Interviewer: The target is the chemotaxis protein CheY from Sphingomonadaceae: MTPEKILVAPSPLIAIVDDDSGVRGSLDSLLRSAGMRGIGFAHAEDLLASTFSERVACVVTDLHMPGMTGLELQSEMTRRGCAAPVILMTAFPTEAAQNQAMAGGATAFLVKPIDPDALLDAIESVLP

The starting binder is a nanobody of 118 residues: QVQLQESGGGLVQPGGSLRLSCIASGRDEKIHNRGWFRQVPGKERTFVSGILPNGKTTYYVNSVKGRFTISRDRAKNTVYLQMNSLKPEDTAVYYCAAREPPPRPIYWGQGTQVTVSS

Folding the sequences together gives this model.
Amino acid sequence: MTPEKILVAPSPLIAIVDDDSGVRGSLDSLLRSAGMRGIGFAHAEDLLASTFSERVACVVTDLHMPGMTGLELQSEMTRRGCAAPVILMTAFPTEAAQNQAMAGGATAFLVKPIDPDALLDAIESVLP
Amino acid sequence: QVQLQESGGGLVQPGGSLRLSCIASGRDEKIHNRGWFRQVPGKERTFVSGILPNGKTTYYVNSVKGRFTISRDRAKNTVYLQMNSLKPEDTAVYYCAAREPPPRPIYWGQGTQVTVSS
């Protein structure tokens, strides 16, 4: 292959699942600043119903949301065989939730307000 | 398949230290999360500490923060748990764990006993 120019692959796409639009907006801005793309969902069910559940490089999800929780989303993605790594966020951490997330294979369990560097480190650790 | 082998457990007095090691068979690049869990007889296995593939980002259950340190030697495919200021409540079988992205199962070692008593 000897093209006159080499096209750069698209930026990684990260799902952001949080019922707070301000959080979704802030995380989208953070991702863009790091050369990534975000796609936001207010509900975990919306991500699961979309084609993005099999296309995103990583899922960043709030733990406590109306309807399906972040832990339930993690479990459902595992049951479906989705390959995307999961990062959980919460303002109300408990040892039980942390244990469940980490035992379920979560990349990280982050406490709000989110440290931008910790989130980016976690996401970058699972990107190709 | 990933195989994990723990070592470094033993009997120690309260206030003492132990260093656990976990060697993985296989390349570290295929294992995203490495960590430690512990289990007291009759109870479920609970999370202790984890480390991301970057070797820098670490996580701890609150009861061990400041006393336990997880670290990773990529050249040796080995994860360590340095346990200081040990307490009787730290007595458990310690398992190292490795997790690839779903749908793959969590891989567990055979476990190493840590006993803290006078």
């Amino acid at each position: 292959m000897t093209p006159e120019k080499i096209l750069v692959a698209p930026s990684p796409l990260i799902a952001i699942v949080d019922d707070d639009s301000g959080v979704r907006g802030s995380l989208d801005s953070l991702l863009r600043s790091a050369g990534m793309r975000g796609i936001g969902f207010a509900h975990a069910e919306d991500l699961l119903a979309s084609t993005f559940s099999e296309r995103v490089a990583c899922v960043v999800t709030d733990l406590h949301m109306p309807g399906m929780t972040g832990l339930e989303l993690q479990s459902e993605m595992t049951r479906r065989g989705c390959a995307a790594p999961v990062i959980l966020m919460t303002a109300f951490p408990t040892e039980a939730a942390q244990n469940q997330a980490m035992a379920g294979g979560a990349t990280a369990f982050l406490v709000k307000p989110i440290d931008p560097d910790a989130l980016l480190d976690a996401i970058e650790s699972v990107l190709p | 398949q990933v195989q994990l082998q723990e070592s470094g457990g033993g009997l120690v007095q309260p206030g003492g230290s132990l260093r656990l090691s976990c060697i993985a068979s296989g390349r570290d690049e295929k294992i995203h999360n490495r960590g430690w869990f512990r289990q007291v007889p009759g109870k479920e296995r609970t999370f202790v500490s984890g480390i991301l593939p970057n070797g820098k980002t670490t996580y701890y259950v609150n009861s061990v923060k400041g006393r336990f340190t997880i670290s990773r030697d990529r050249a040796k495919n080995t994860v360590y748990l340095q346990m200081n200021s040990l307490k009787p409540e730290d007595t458990a079988v310690y398992y190292c764990a490795a997790r690839e992205p779903p749908p793959r199962p969590i891989y567990w070692g055979q476990g190493t006993q840590v006993t803290v008593s006078s």

Which part of the target are we looking at?

Designer: A surface that includes the target's helical stretches E95 to G104 and A118 to V126, strand residues A108 and L110, and loops around G81 and G105. Numbering is sequential along each chain, with no antibody scheme. Nothing here is measured; structures and effects on binding are all predictions.

Interviewer: What's the likely effect of the binder mutations Y59R and P103L?

Designer: Likely a loss in binding. CDR2 trades an aromatic ring for a positive charge, and CDR3 loses a rigid proline. Neither this variant nor the start has a reliable placement on the target, so contacts can't explain it. The start remains the current lead.

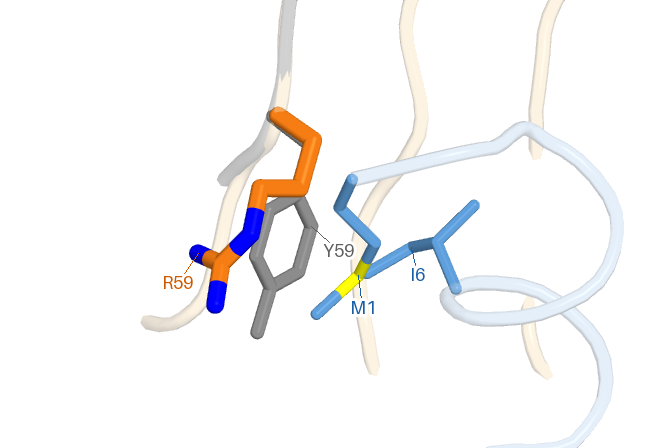
Y59R near target M1 and I6, with the old binder laid onto the new pose, the old side chain gray, the new one orange and target residues blue. Each close-up shows one of several predicted models, with close polar atoms joined by dashes; a bond that most other predictions lack is treated as absent in the text.

Interviewer: In which direction does N33R push binding?

Designer: Downward, by prediction. A long, charged side chain replaces a small amide in CDR1, but the binder's placement stays too uncertain to suggest a reason. The mutation is dropped.

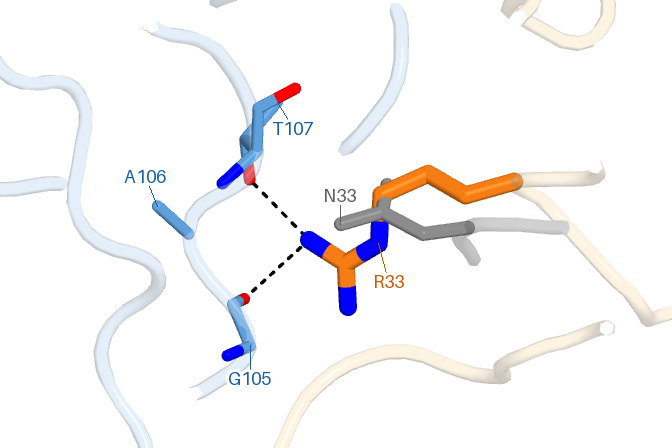
N33R with target G105, A106 and T107.

Interviewer: Could you help me understand how N33R with P101L affects recognition?

Designer: Predicted recognition suffers. Adding a proline-to-leucine change in CDR3 still gives no dependable pose to interpret, and the start stays.

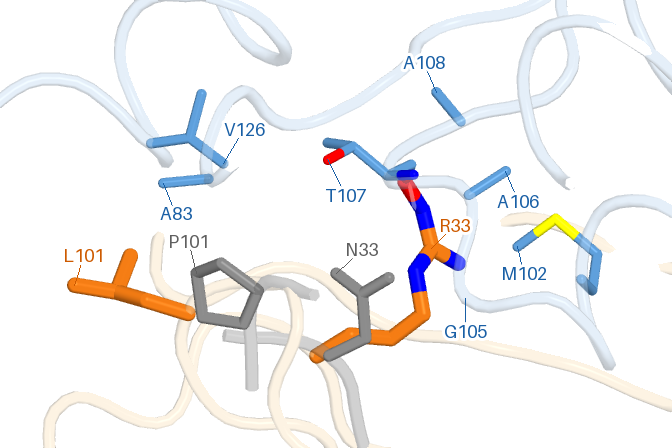
N33R and P101L with target A83, M102, G105 to A108 and V126.

Interviewer: How would you categorise N54R?

Designer: As strongly affinity-enhancing in the model. The binder now has a credible pose, in which R54 of CDR2 rests against target E124 and forms a salt bridge with it. Arginine offers reach and a positive charge that asparagine lacks, which plausibly suits this acidic helix. This becomes the current lead.

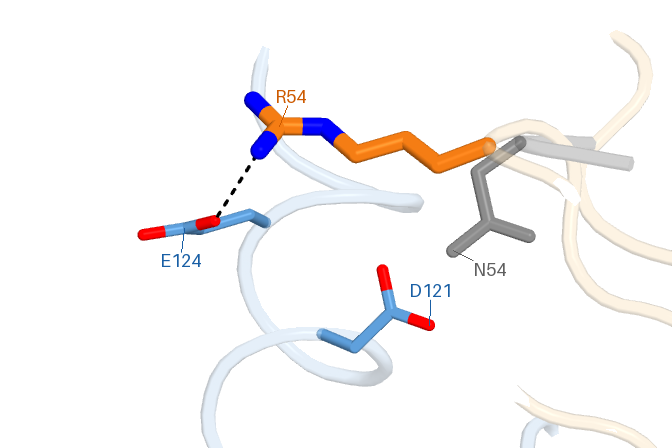
N54R with target D121 and E124.

Interviewer: Explain briefly how N33S with R54K changes binding.

Designer: It erodes predicted binding. Binder N33 lies against target T107 and hydrogen-bonds to its backbone, while the shorter serine makes no lasting contact. Binder K54 keeps the salt bridge to target E124 but leans on D121, and the backbone of binder S63 gains a hydrogen bond to target E95. Either mutation could be responsible, and neither is kept.

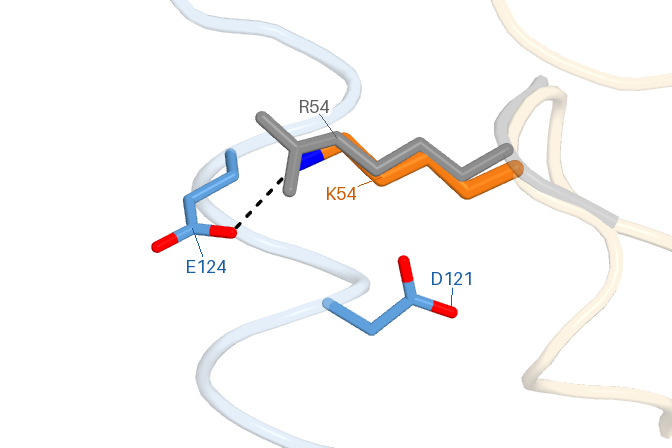
R54K with target D121 and E124.

Interviewer: What's the likely effect of K56R?

Designer: Likely no real change. Lysine or arginine at this CDR2 position only grazes target D121. Binder N33 and R54 lose their packing on target T107 and E124 respectively, at no evident cost. The current lead keeps K56.

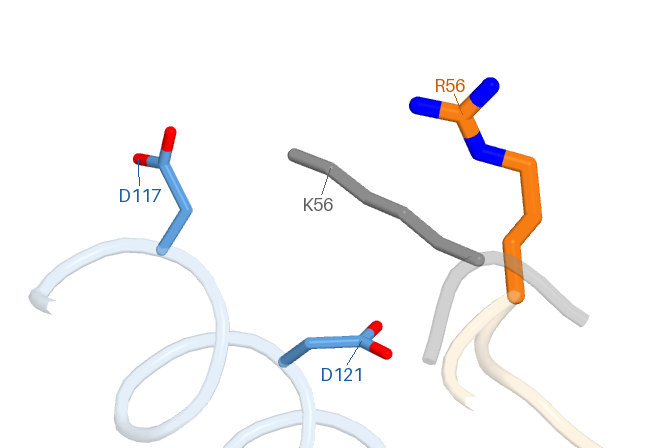
K56R with target D117 and D121.

Interviewer: In which direction do N33V and I106N push binding?

Designer: Upward, the model says. In CDR3, binder I106 rests on target A103, whereas asparagine hydrogen-bonds to that residue's backbone. Binder V33 gives up the contacts with target T107.

Around them, binder R34 gains packing on target G105 and a bond to the backbone of A106, and binder L52 settles against target S125. Binder H32, P53 and R54 lose packing on target V126, S125 and E124 respectively. An amide may suit the exposed backbone at the end of the target's helix, but this step can't separate the mutations. Both enter the current lead.

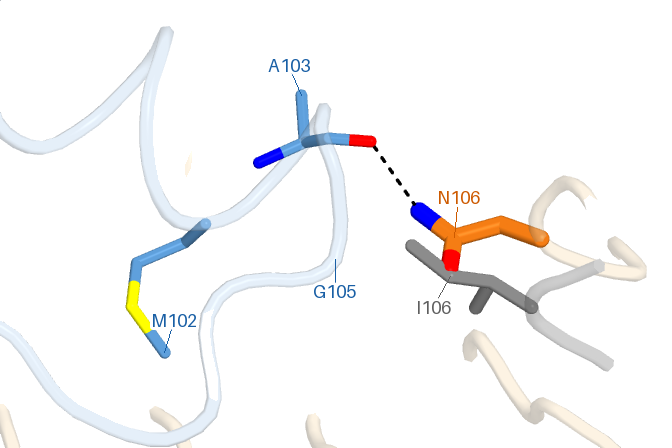
I106N with target M102, A103 and G105.

Interviewer: I wonder how K56R affects recognition on this new background.

Designer: Predicted recognition looks essentially the same. Either residue bonds to target D121 through its own backbone, which may be why the side chain matters little. Binder R34 trades packing on target G105 for a bond to the backbone of T107, and binder P103 shifts from target A83 to G81. K56 stays.

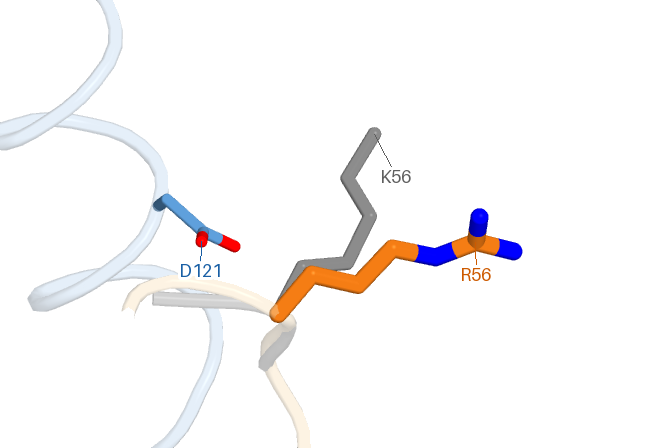
K56R with target D121.

Interviewer: Categorise T57S with P103G.

Designer: Affinity-enhancing, as computed. In CDR2, serine retains threonine's hydroxyl, and both the side-chain and backbone bonds to target D121 persist. In CDR3, P103 sits against target A83, while glycine just skims target T78, G81 and C82. Binder P53 gains packing on target V126, and binder R34 swaps packing on target G105 for a bond to the backbone of T107. A freer loop may help, though neither mutation is isolated. Both are carried forward.

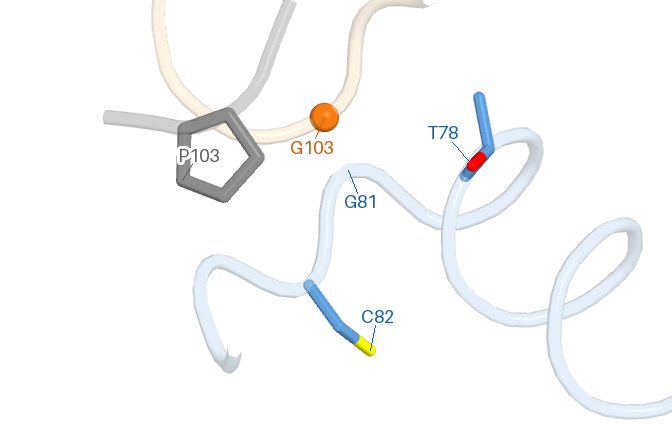
P103G with target T78, G81 and C82, the old binder laid onto the new pose.

Interviewer: How does E100G change binding?

Designer: It boosts predicted binding. Neither residue at this CDR3 position holds a contact with the target, so the effect looks indirect. Binder P102 now meets target G81, and binder P105 meets target T78. Binder R34 returns to target G105, losing its bond to T107. Glycine may let the loop settle closer, or removing a negative charge may help. It joins the current lead.

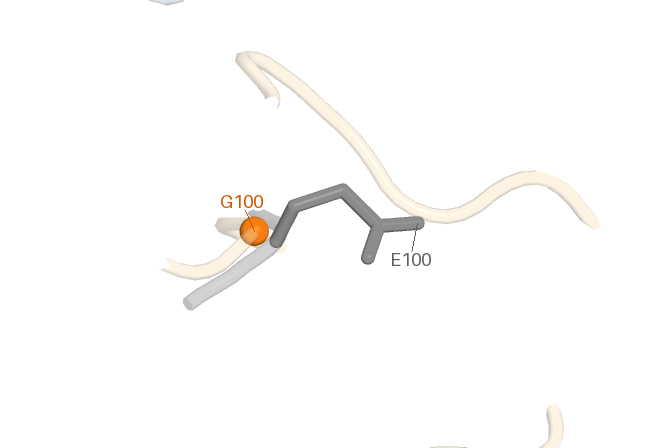
E100G, with no target residue near enough to be drawn.

Interviewer: What's the likely effect of P102G?

Designer: Likely a loss in binding. This CDR3 proline fits against target G81 and A83, and glycine only brushes that loop. Binder R99 gains packing and a hydrogen bond at the backbone of target G105, but binder R34 and P105 lose packing on target G105 and G104 respectively. The ring probably supplies both contact surface and loop shape, and it stays.

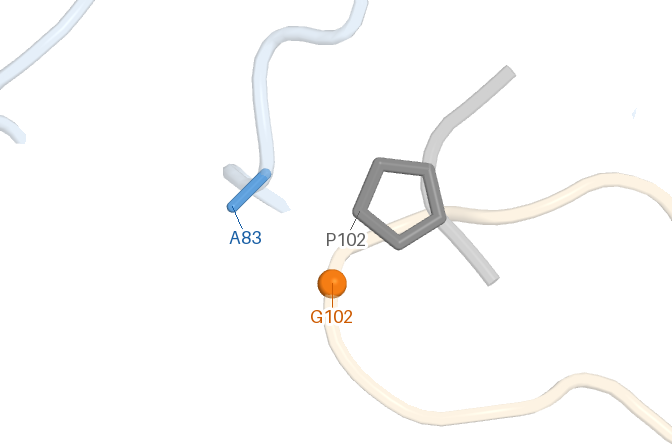
P102G with target A83, the old binder laid onto the new pose.

Interviewer: Which way do R54K and S57V push binding?

Designer: Sharply downward, by prediction. In the current lead, R54 lies on target S125 and bonds to the backbone of S125 and L127; lysine forms a salt bridge with target E124 instead. Valine has no hydroxyl, and binder position 57 loses its side-chain and backbone bonds to target D121. Binder K56 also lets go of D121, and binder L52 comes off target S125.

Binder R34 moves its bonding from the backbone of target G105 to that of M102 and A106, and the backbone of binder N62 bonds to target E95. These gains apparently can't offset the disruption of CDR2, though each mutation's share is unknown. Both are dropped.

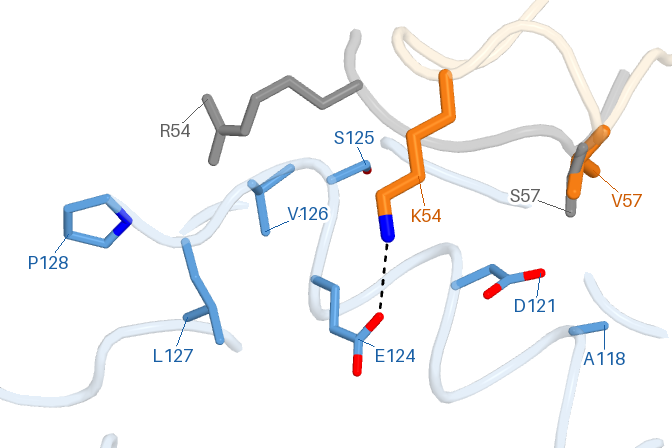
R54K and S57V with target A118, D121 and E124 to P128.

Interviewer: Help me understand what P105Y does to recognition.

Designer: Recognition suffers badly in the model. This CDR3 proline nestles against target T78 and G104, while tyrosine lies on target G104 and G105. Binder R34 loses its bond and packing at target G105, and binder P102 leaves target G81. The bulky ring may crowd out R34 while the loop loses proline's constraint. The current lead is unchanged.

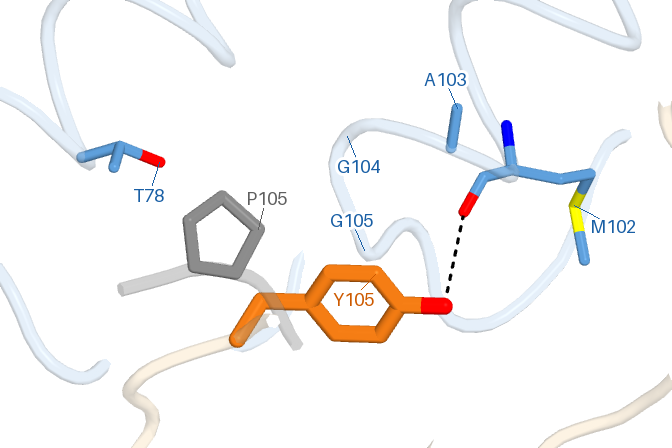
P105Y with target T78 and M102 to G105.

Interviewer: Which category does R34M fall into?

Designer: Affinity-reducing, as predicted. Methionine at this CDR1 position still touches target G105, but it cannot donate arginine's hydrogen bond to the backbone there. Binder P102 loses target G81, and binder P105 loses target T78 and G104, suggesting that R34 also supports CDR3. Arginine stays.

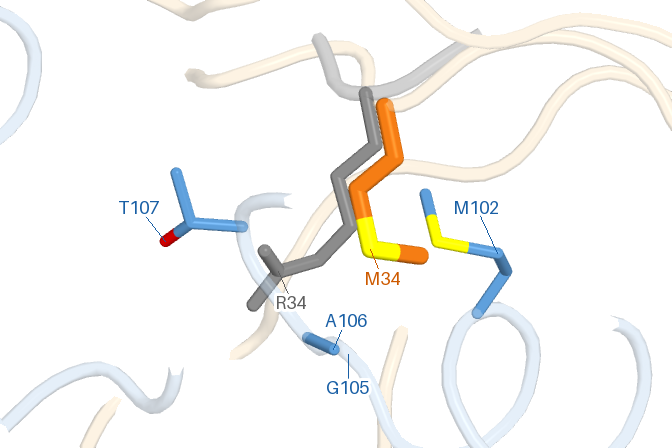
R34M with target M102, G105, A106 and T107.

Interviewer: Briefly, how does R54Y change binding?

Designer: It is expected to erode binding. Tyrosine keeps the packing on target S125 but lacks arginine's bonds to the backbone of S125 and L127. Further away, binder R34 loses its hold on target G105, and binder P105 leaves target T78. Bulk alone seems insufficient here, and R54 remains.

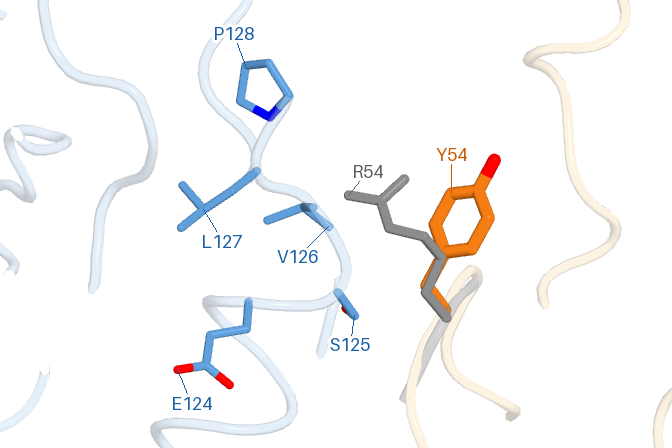
R54Y with target E124 to P128.

Interviewer: What's the likely effect of G55N?

Designer: Likely a loss in binding. This CDR2 glycine hardly meets target D121 and S125, whereas asparagine rests on D121 and bonds to its backbone. Binder R34 also gains a bond to the backbone of target A106. But the backbones of binder K56 and S57 lose their bonds to target D121. Glycine probably permits the turn that aligns them, and it is retained.

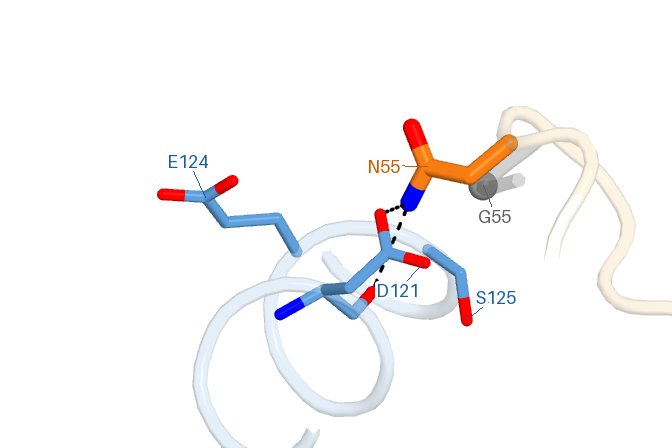
G55N with target D121, E124 and S125.

Interviewer: In which direction does R104I push binding?

Designer: Nowhere; predicted binding stays about where it is. Either side chain at this CDR3 position makes only glancing contact with target T78, which may explain why losing the charge matters little. The current lead keeps R104.

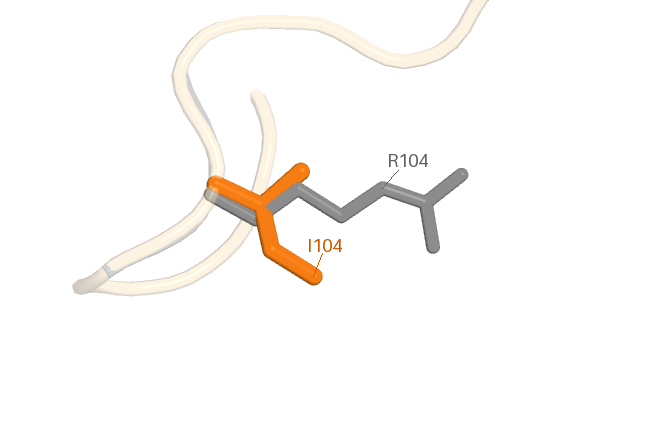
R104I, with no target residue close enough to be shown.

Interviewer: Which design comes out best overall?

Designer: The one carrying N33V, N54R, T57S, E100G, P103G and I106N. It is predicted to bind far better than the start, with a confidently modelled interface. Its sequence is: QVQLQESGGGLVQPGGSLRLSCIASGRDEKIHVRGWFRQVPGKERTFVSGILPRGKSTYYVNSVKGRFTISRDRAKNTVYLQMNSLKPEDTAVYYCAARGPPGRPNYWGQGTQVTVSS

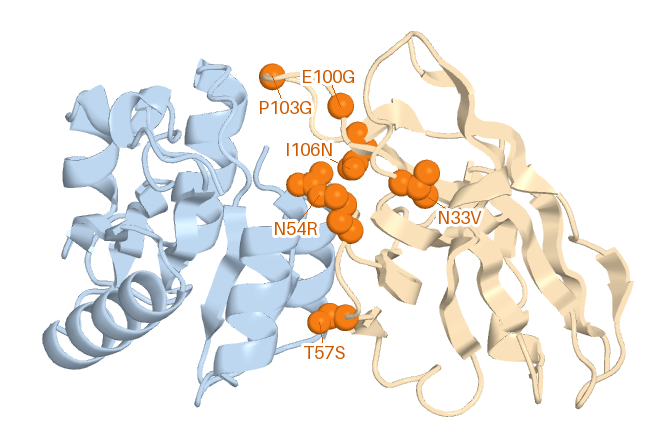
The final complex, with the target pale blue, the binder pale orange and side chains that differ from the start as orange spheres.

Interviewer: So what does this target want from a binder?

Designer: The predictions favor hydrogen bonds to its exposed backbone, supported by compact packing. In CDR2, that means arginine at 54 to reach target S125 and L127, glycine at 55, and a small hydroxyl side chain at 57, with the backbone of 56 and 57 facing target D121. Binder L52 and P53 lie along the same target helix.

Elsewhere they favor binder R34 bonding to the backbone of target G105, with binder R99 and N106 doing likewise at target A83 and A103. Proline suits binder position 102, against target G81 and A83, and position 105, against target T78 and G104. Binder F37, T46, F47 and V61 cover the target helix from E95 to A103, and binder Y59 rests on target A108, though no step tests these individually.

Binder 56 tolerates arginine and 104 tolerates isoleucine. Glycine is favored at 100 and fits at 103, but is costly at 102. The predictions argue against tyrosine at 54 or 105, methionine at 34, and lysine at 54 paired with valine at 57. They also disfavor asparagine at 55, whose new contact comes at the expense of the CDR2 backbone's bonds to target D121.